Nanobody variants against an HTH hxlR-type domain-containing protein

The target is an HTH hxlR-type domain-containing protein from Actinomycetes, or possibly one domain of it: MGVGVQAGEPRRDRFHKDCPGWELYRHVANRWGVLILSALDEGPLRFHAVRDQVGGISEKVLSQNLRDLVRDGLLHREVEPSTPPKVTYSLTPLGDQLTARVRVLLEWVGANFDEVLAARRHHDG

The starting nanobody, numbered sequentially along its chain, is: QLQLVESGGGLVQAGGSMRLSCAASRNILTYPKGWHRQAPGKQRELVAKIVDGETDYADSVKGRFTISRDNTKNTVYLQMNSLKVEDTAVYYCAASHFFLKREYWGQGTQVTVSS

Folding the sequences together gives this model.
Amino acid sequence: MGVGVQAGEPRRDRFHKDCPGWELYRHVANRWGVLILSALDEGPLRFHAVRDQVGGISEKVLSQNLRDLVRDGLLHREVEPSTPPKVTYSLTPLGDQLTARVRVLLEWVGANFDEVLAARRHHDG
Amino acid sequence: QLQLVESGGGLVQAGGSMRLSCAASRNILTYPKGWHRQAPGKQRELVAKIVDGETDYADSVKGRFTISRDNTKNTVYLQMNSLKVEDTAVYYCAASHFFLKREYWGQGTQVTVSS
């Protein structure tokens, strides 16, 4: 029981910024992660369809974000054999769960948007 | 998937009034939304929109048409007064996703204004 914990061996901290939990947070809690998840909330999409719906994202940045989200088990990448191959992205069950929470956040933004703008005008005036 | 369904169209005499309704299948409070129309042989044109509570109208309908919403019913309205024969068209409800470049369109409802 104590054999795996020796003096000088650090225990992994789930909240350390280099741990998998922090990496997951970073992939999701950014401008692109939220939008990519949201773009896929109504069904599977091809790469360029995701890019078009998200808007303002380069292909390089989108490709990297999709790779990270697939690796995290939030997206499924399917390759349909054809000439050229047809690649489609979709939410996994885990991705669906997370995207539902993202939707609640976006709804909060809409419901409180005017109050936030009023506060900003007060602060700036 | 978000669905938009228009109702309230039909035949009306010039000078009359009509109210169109657009029911959304889920909350669209945050979505820019509005009404477009397409007359026979013409391109679809914006009629009225609401973005962040601010309304805007095509010049051809200013003072005659009023866009409104009931967020508790997920419904958008177009009140059309002082109707003219030129207002004859299929009227479409539309909404844009707040964050994504994604648009939703209803099936359209015919408005016919007779002289």

Every structure and outcome here reflects a computed view of the interface, not a lab measurement.

Step 1 swaps L to K at position 100 and R to Y at position 102, both in the binder's CDR3. L100 rests against target L35, S38, A39 and Q53. R102 forms salt bridges with target D41 and E42, and hydrogen bonds to Q53 and the backbone of S38 and A39. All told, the variant is predicted to bind more weakly than the starting design, which is kept. It cannot be placed reliably on the target, and either swap could be responsible.

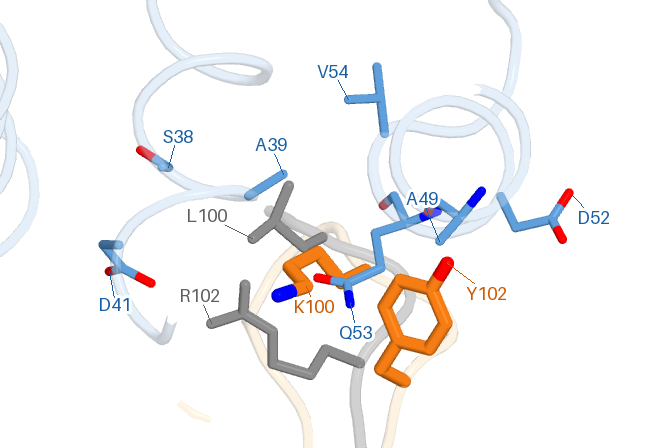
L to K at position 100 and R to Y at position 102 are overlaid on the earlier pose near target S38, A39, D41 and Q53, with old side chains gray, new ones orange and target residues blue. Each close-up shows one of several predicted models, with close polar atoms joined by dashes; the text follows the consensus of the predictions, so the two can differ.

Step 2 makes one swap, R to L at position 102, replacing the arginine that pairs with target D41 and E42. Think of it as a predicted downgrade from the starting design, which stays. No dependable pose emerges. A leucine side chain has no charge or hydrogen bond donors, so it probably leaves this acidic patch unsatisfied.

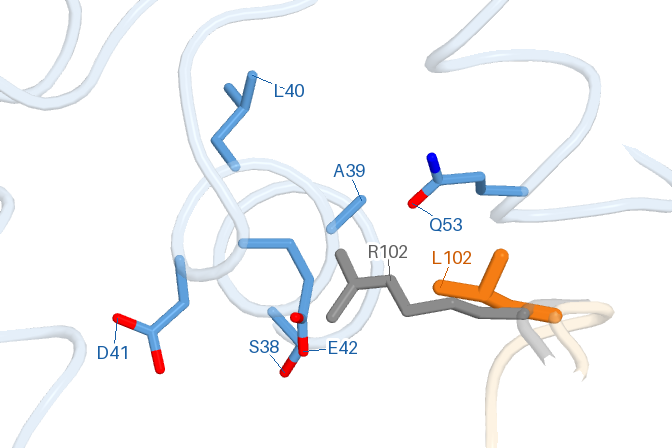
R to L at position 102 is shown with target S38, A39, D41, E42 and Q53.

Step 3 swaps D to G at position 52 in CDR2, where the binder's aspartate grazes target D114. Set against the starting design, the variant has superior predicted binding and becomes the best design so far. The glycine also only grazes D114, while binder T30 gains a contact with target E107. The likely benefit is the removal of a negative charge from beside another.

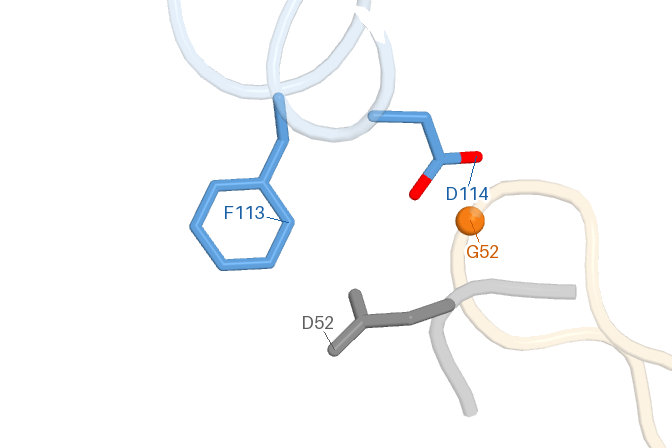
D to G at position 52 is shown with target F113 and D114.

Step 4 swaps F to R at position 98 and F to A at position 99. In CDR3, F98 lies against target F113, and F99 against target L35, L106 and V109. All told, this variant is expected to bind far more weakly than the best design so far and is dropped. Its placement is uncertain. Taking two aromatic rings off a hydrophobic surface plausibly costs much of the packing, though their shares cannot be separated.

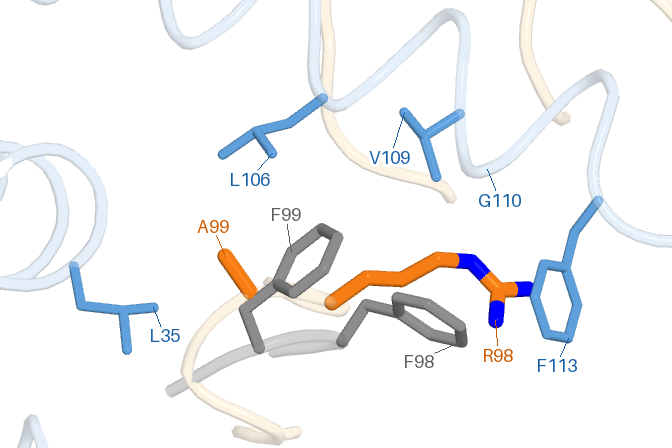
F to R at position 98 and F to A at position 99 are shown with target L35, L106, V109 and F113.

Step 5 swaps K to P at position 101. This CDR3 lysine touches target Q53 and G55, and its backbone hydrogen bonds to the backbone of Q53. Think of the swap as a large downgrade to modelled binding, and it is not kept. The prediction settles on no clear pose. Proline lacks an amide hydrogen and restricts the main chain, so it probably disrupts the backbone pairing.

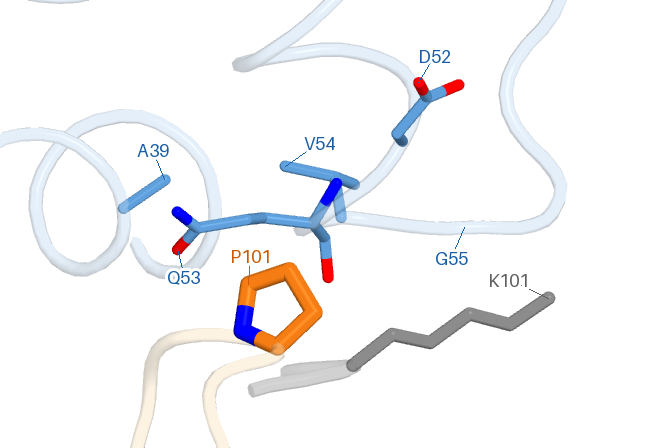
K to P at position 101 is overlaid on the earlier pose beside target D52, Q53, V54 and G55.

Step 6 swaps F to L at position 98 and Y to K at position 104, both in CDR3. F98 contacts target F113, while Y104 leans on target E42 and hydrogen bonds to it. Set against the best design so far, the variant is superior in predicted binding, and both swaps carry forward.

Binder K104 now forms a salt bridge with target E42, and L98 just brushes target G110. The binder's CDR1 contacts also change: I28 meets target E107 and L29 meets L106 and E107, while T30 leaves E107 and G110 and R26 loses its salt bridge to E42. The new charge pair is a plausible contributor, but neither swap can be credited alone.

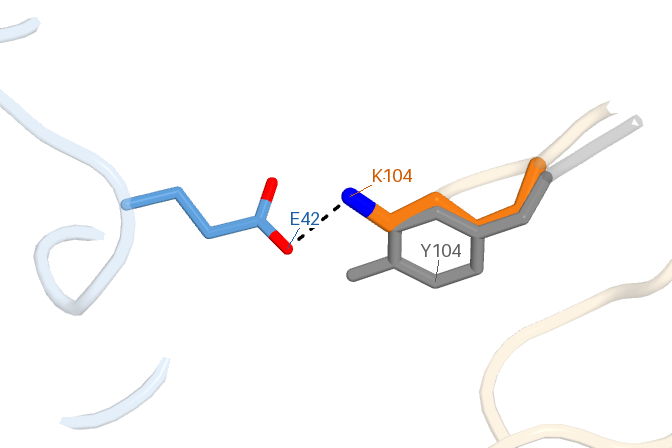
Y to K at position 104 is shown with target E42.

Step 7 applies K to P at position 101 to the updated design, where the lysine still pairs its backbone with target Q53 and touches G55. All told, the variant is predicted to bind far more weakly and is set aside. Again there is no trustworthy pose, which suggests that the swaps at 98 and 104 do not relieve the need for this backbone pairing.

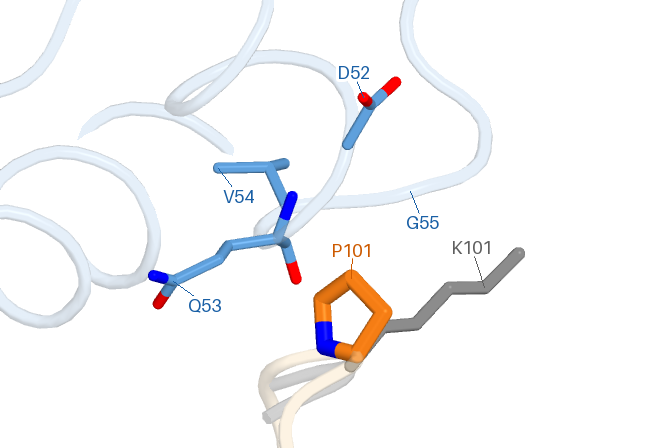
K to P at position 101 is laid onto the earlier pose near target Q53 and G55.

Step 8 swaps R to Y at position 102 on its own. The arginine reaches target S38, A39, D41, E42 and Q53. Think of this as a large predicted downgrade, so arginine stays. The tyrosine hydrogen bonds to target E42 and rests on Q53, but the salt bridges and the bonds to the target's backbone are gone. A neutral hydroxyl apparently cannot replace a charged group that donates hydrogen bonds in several directions.

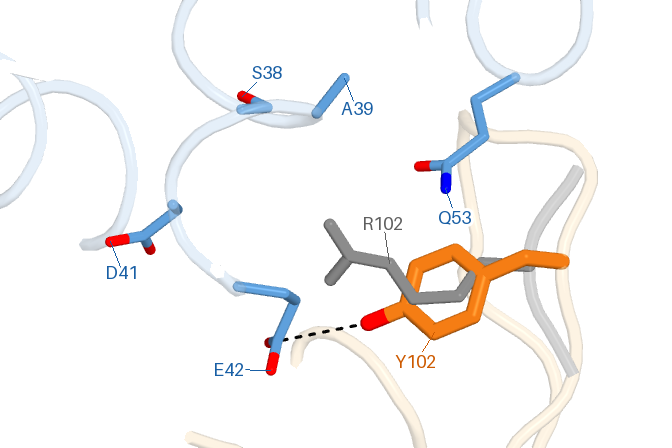
R to Y at position 102 is shown with target S38, A39, D41, E42 and Q53.

Step 9 swaps L to F at position 29 in CDR1, where the leucine sits against target L106 and E107. Set against the best design so far, the variant has inferior computed binding and is dropped. The phenylalanine keeps both contacts and also reaches target R103, so the contacts alone do not explain the result. The larger, stiffer ring may fit less comfortably.

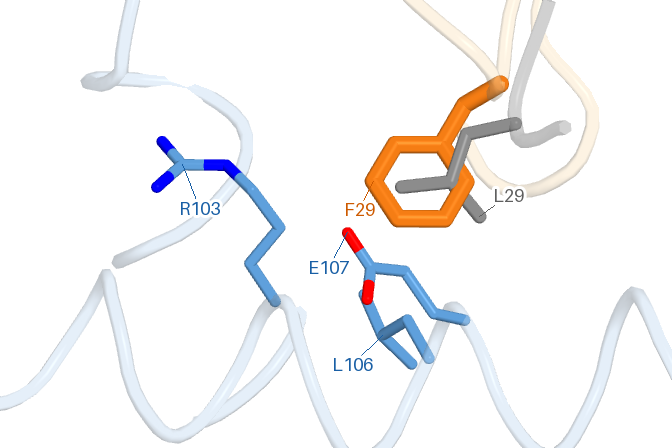
L to F at position 29 is shown with target R103, L106 and E107.

Step 10 swaps I to V at position 28 and F to R at position 99. I28 in CDR1 touches target E107 and A111, and F99 covers target L106 and V109. All told, the variant is expected to bind far more weakly, and neither swap is kept. Its position on the target is unresolved. A charge on a hydrophobic patch seems a likelier cause than the small trim at 28, although the two are not tested apart.

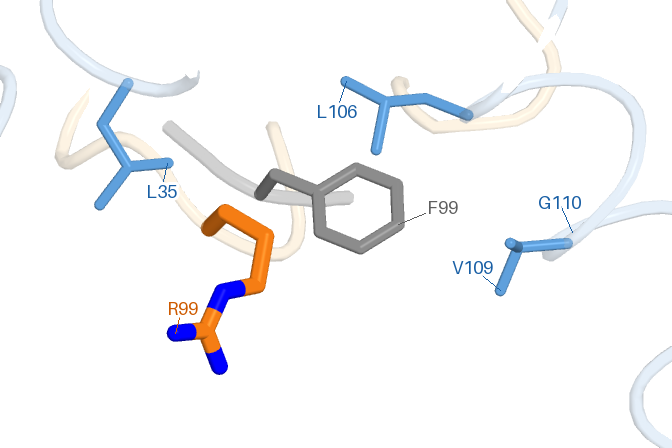
F to R at position 99 is shown with target L35, L106, V109 and G110.

Step 11 swaps L to H at position 100 and R to F at position 102. L100 nestles among target L35, S38, A39 and Q53, next to where R102 engages target D41 and E42. Think of the pair as a large downgrade to predicted binding, and both are discarded. No reliable pose results. Histidine is more polar than leucine and phenylalanine cannot form salt bridges, so both may contribute.

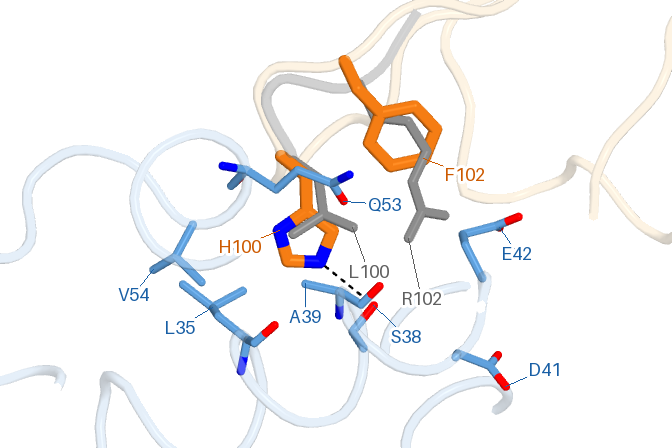
L to H at position 100 and R to F at position 102 are shown with target L35, A39, D41, E42 and Q53.

Step 12 swaps F to N at position 99 and R to N at position 102, replacing the ring on target L106 and V109 and the charge beside target D41 and E42. Set against the best design so far, the variant is far inferior in modelled binding and is dropped. It cannot be positioned with confidence. Asparagine is probably too polar for the first site and lacks the reach and charge for the second, though the effects are mixed here.

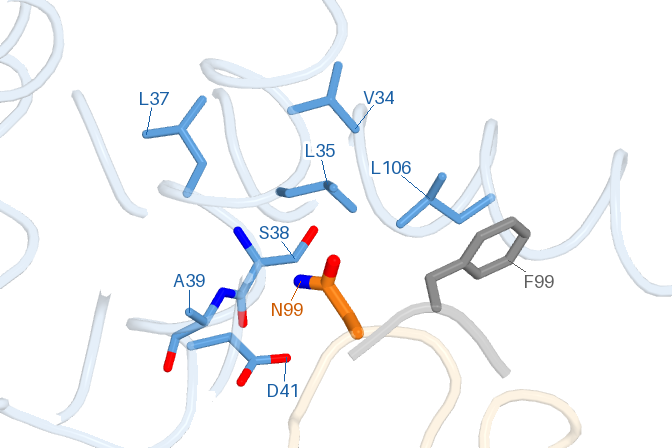
F to N at position 99 is overlaid on the earlier pose near target L35, S38 and L106.

Step 13 swaps K to N at position 101, where the lysine touches target G55 and shares a backbone hydrogen bond with target Q53. All told, the variant is predicted to bind about as strongly, and the best design so far keeps lysine. Asparagine preserves the bond and the packing with Q53, loses G55 and adds a hydrogen bond to the backbone of target D52. Taken with the proline results, this suggests that the main chain matters more here than the charge.

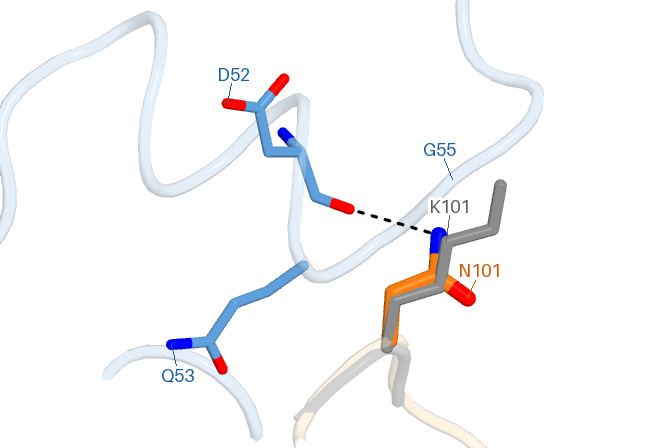
K to N at position 101 is shown with target D52, Q53 and G55.

Step 14 swaps L to Q at position 100, changing only the leucine that lies among target L35, S38, A39 and Q53. Think of it as a large downgrade to expected binding, so leucine remains. The variant has no convincing pose. Glutamine is similar in size but polar, which points to a need for hydrophobic packing and agrees with the earlier variants carrying lysine or histidine here.

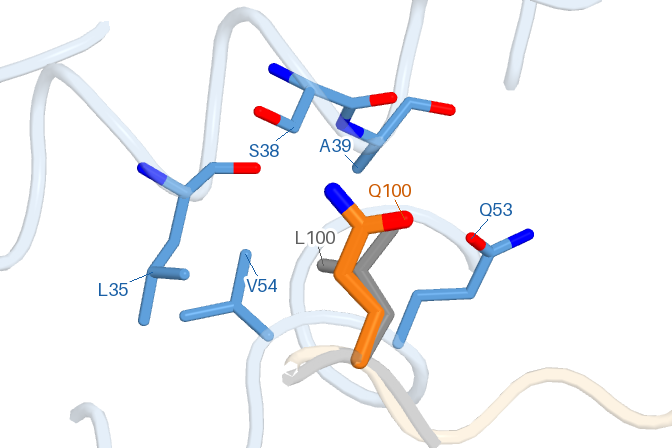
L to Q at position 100 is overlaid on the earlier pose among target L35, S38, A39 and Q53.

Step 15 swaps P to A at position 32, a CDR1 residue with no consistent target contact. Set against the best design so far, the variant has superior predicted binding and takes its place.

The alanine makes no consistent contact either, but the pose shifts. Binder L2 gains a backbone hydrogen bond to target E42, binder N27 hydrogen bonds to target E107, and binder R26 comes near the similarly charged target R103. Binder I28, L29 and R102 lose their packing against target E107, L106 and Q53, respectively. These mixed changes give no clear explanation, though removing proline may let the loop settle more favorably.

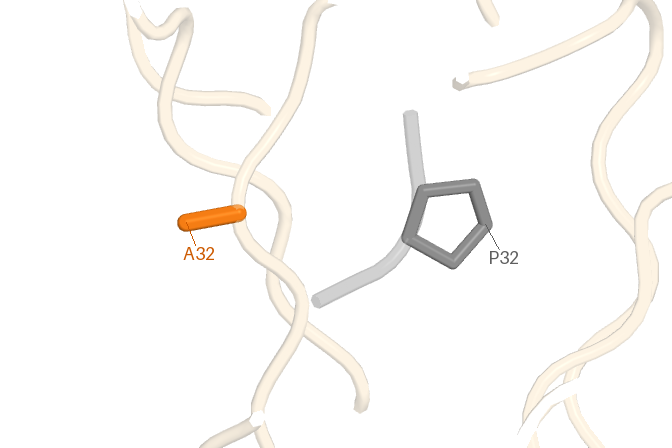
P to A at position 32 is shown with the old binder laid onto the new pose and no target residue near enough to draw.

Step 16 swaps G to E at position 53 and R to S at position 102. Binder G53 in CDR2 makes a backbone hydrogen bond to target D114, and R102 bonds to target S38, A39, D41, E42 and Q53. All told, the variant is computed to bind far more weakly and is not kept.

Binder E53 retains the backbone bond but puts a negative charge near target D114, and S102 only skims target Q53. Binder R26 gains a salt bridge to target D41, and binder Y31 gains a hydrogen bond to target E42 as L2 loses its own. Losing the arginine probably accounts for much of the drop, given steps 2 and 8, and charge repulsion may add to it.

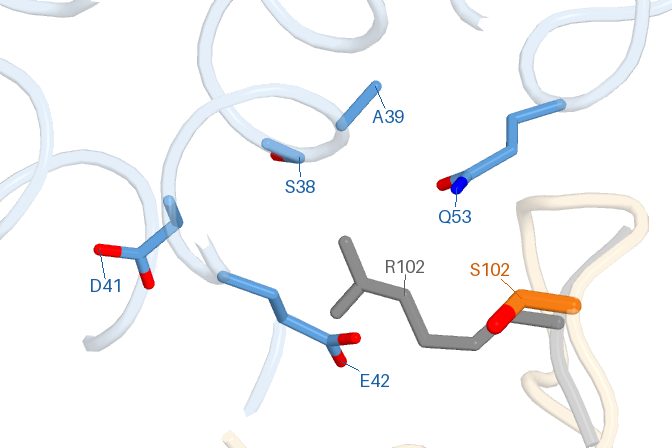
R to S at position 102 is shown with target S38, A39, D41, E42 and Q53.

Step 17 swaps G to Y at position 52, where the binder's glycine lightly touches target F113 and D114. Think of it as roughly neutral for predicted binding, with glycine retained. The tyrosine lies against target G110 and F113, but binder V51 loses its contact with F113 and binder G53 its bond to D114. Gains and losses may cancel. The result also fits the idea that step 3 helps by removing a charge more than by making room.

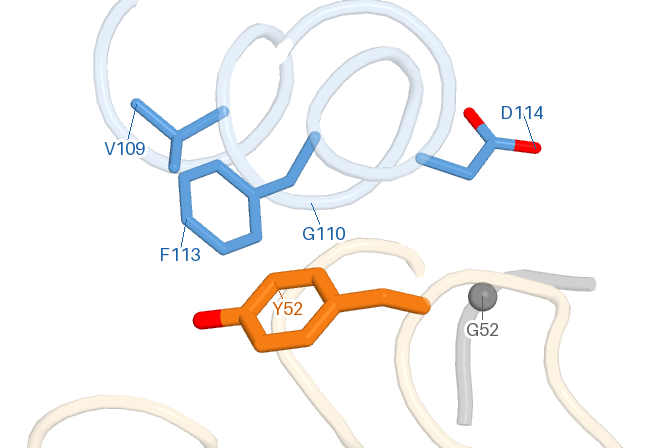
G to Y at position 52 is shown with target V109, G110, F113 and D114.

Step 18 swaps T to D at position 30 in CDR1, where the threonine rests on target L106 and E107. Set against the best design so far, the variant is essentially indistinguishable in predicted binding, and threonine stays. Aspartate keeps both contacts while bringing its negative charge close to E107. Exposure to solvent may soften the repulsion, but the contacts do not settle why it is tolerated.

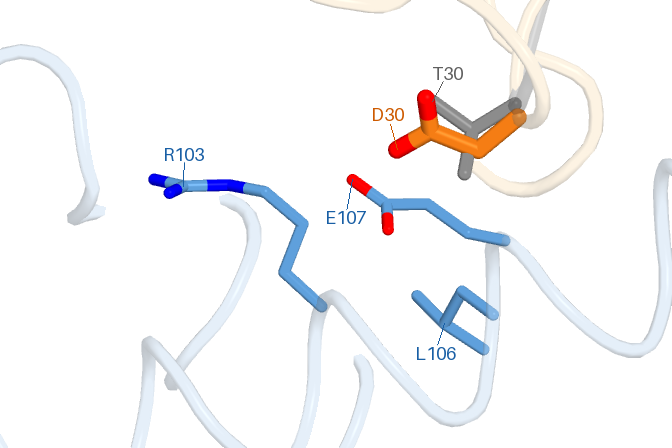
T to D at position 30 is shown with target R103, L106 and E107.

The best design overall is the one from step 15: QLQLVESGGGLVQAGGSMRLSCAASRNILTYAKGWHRQAPGKQRELVAKIVGGETDYADSVKGRFTISRDNTKNTVYLQMNSLKVEDTAVYYCAASHLFLKREKWGQGTQVTVSS

It carries P to A at position 32, D to G at position 52, F to L at position 98 and Y to K at position 104. Its predicted binding is far better than that of the starting design, and its interface is modelled with moderate confidence.

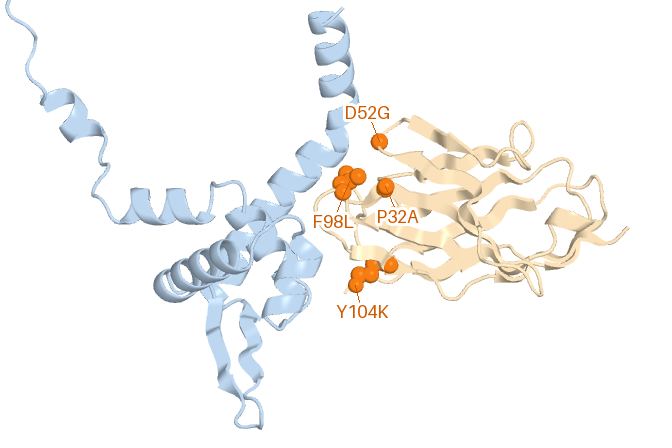
The whole final complex is shown with the target pale blue, the binder pale orange and the side chains that differ from the start as orange spheres.

The predictions favor a binder whose interface is carried by CDR3 positions 99 to 102. Position 102 wants arginine, which reaches both the acidic target pair D41 and E42 and the nearby helix backbone. Position 100 wants a hydrophobic side chain such as leucine against target L35 and A39. Position 99 appears to want phenylalanine against target L106 and V109, although it is only ever changed alongside another residue. Position 101 accepts lysine or asparagine, both of which let its backbone pair with target Q53.

Around that core, the predictions favor lysine at 104 together with leucine at 98, alanine over proline at 32, and an uncharged residue at 52, while position 30 takes threonine or aspartate. They argue against replacing the arginine at 102, and against proline at 101, polar or charged side chains at 99 and 100, phenylalanine at 29 and, more tentatively, acidic side chains facing target D114.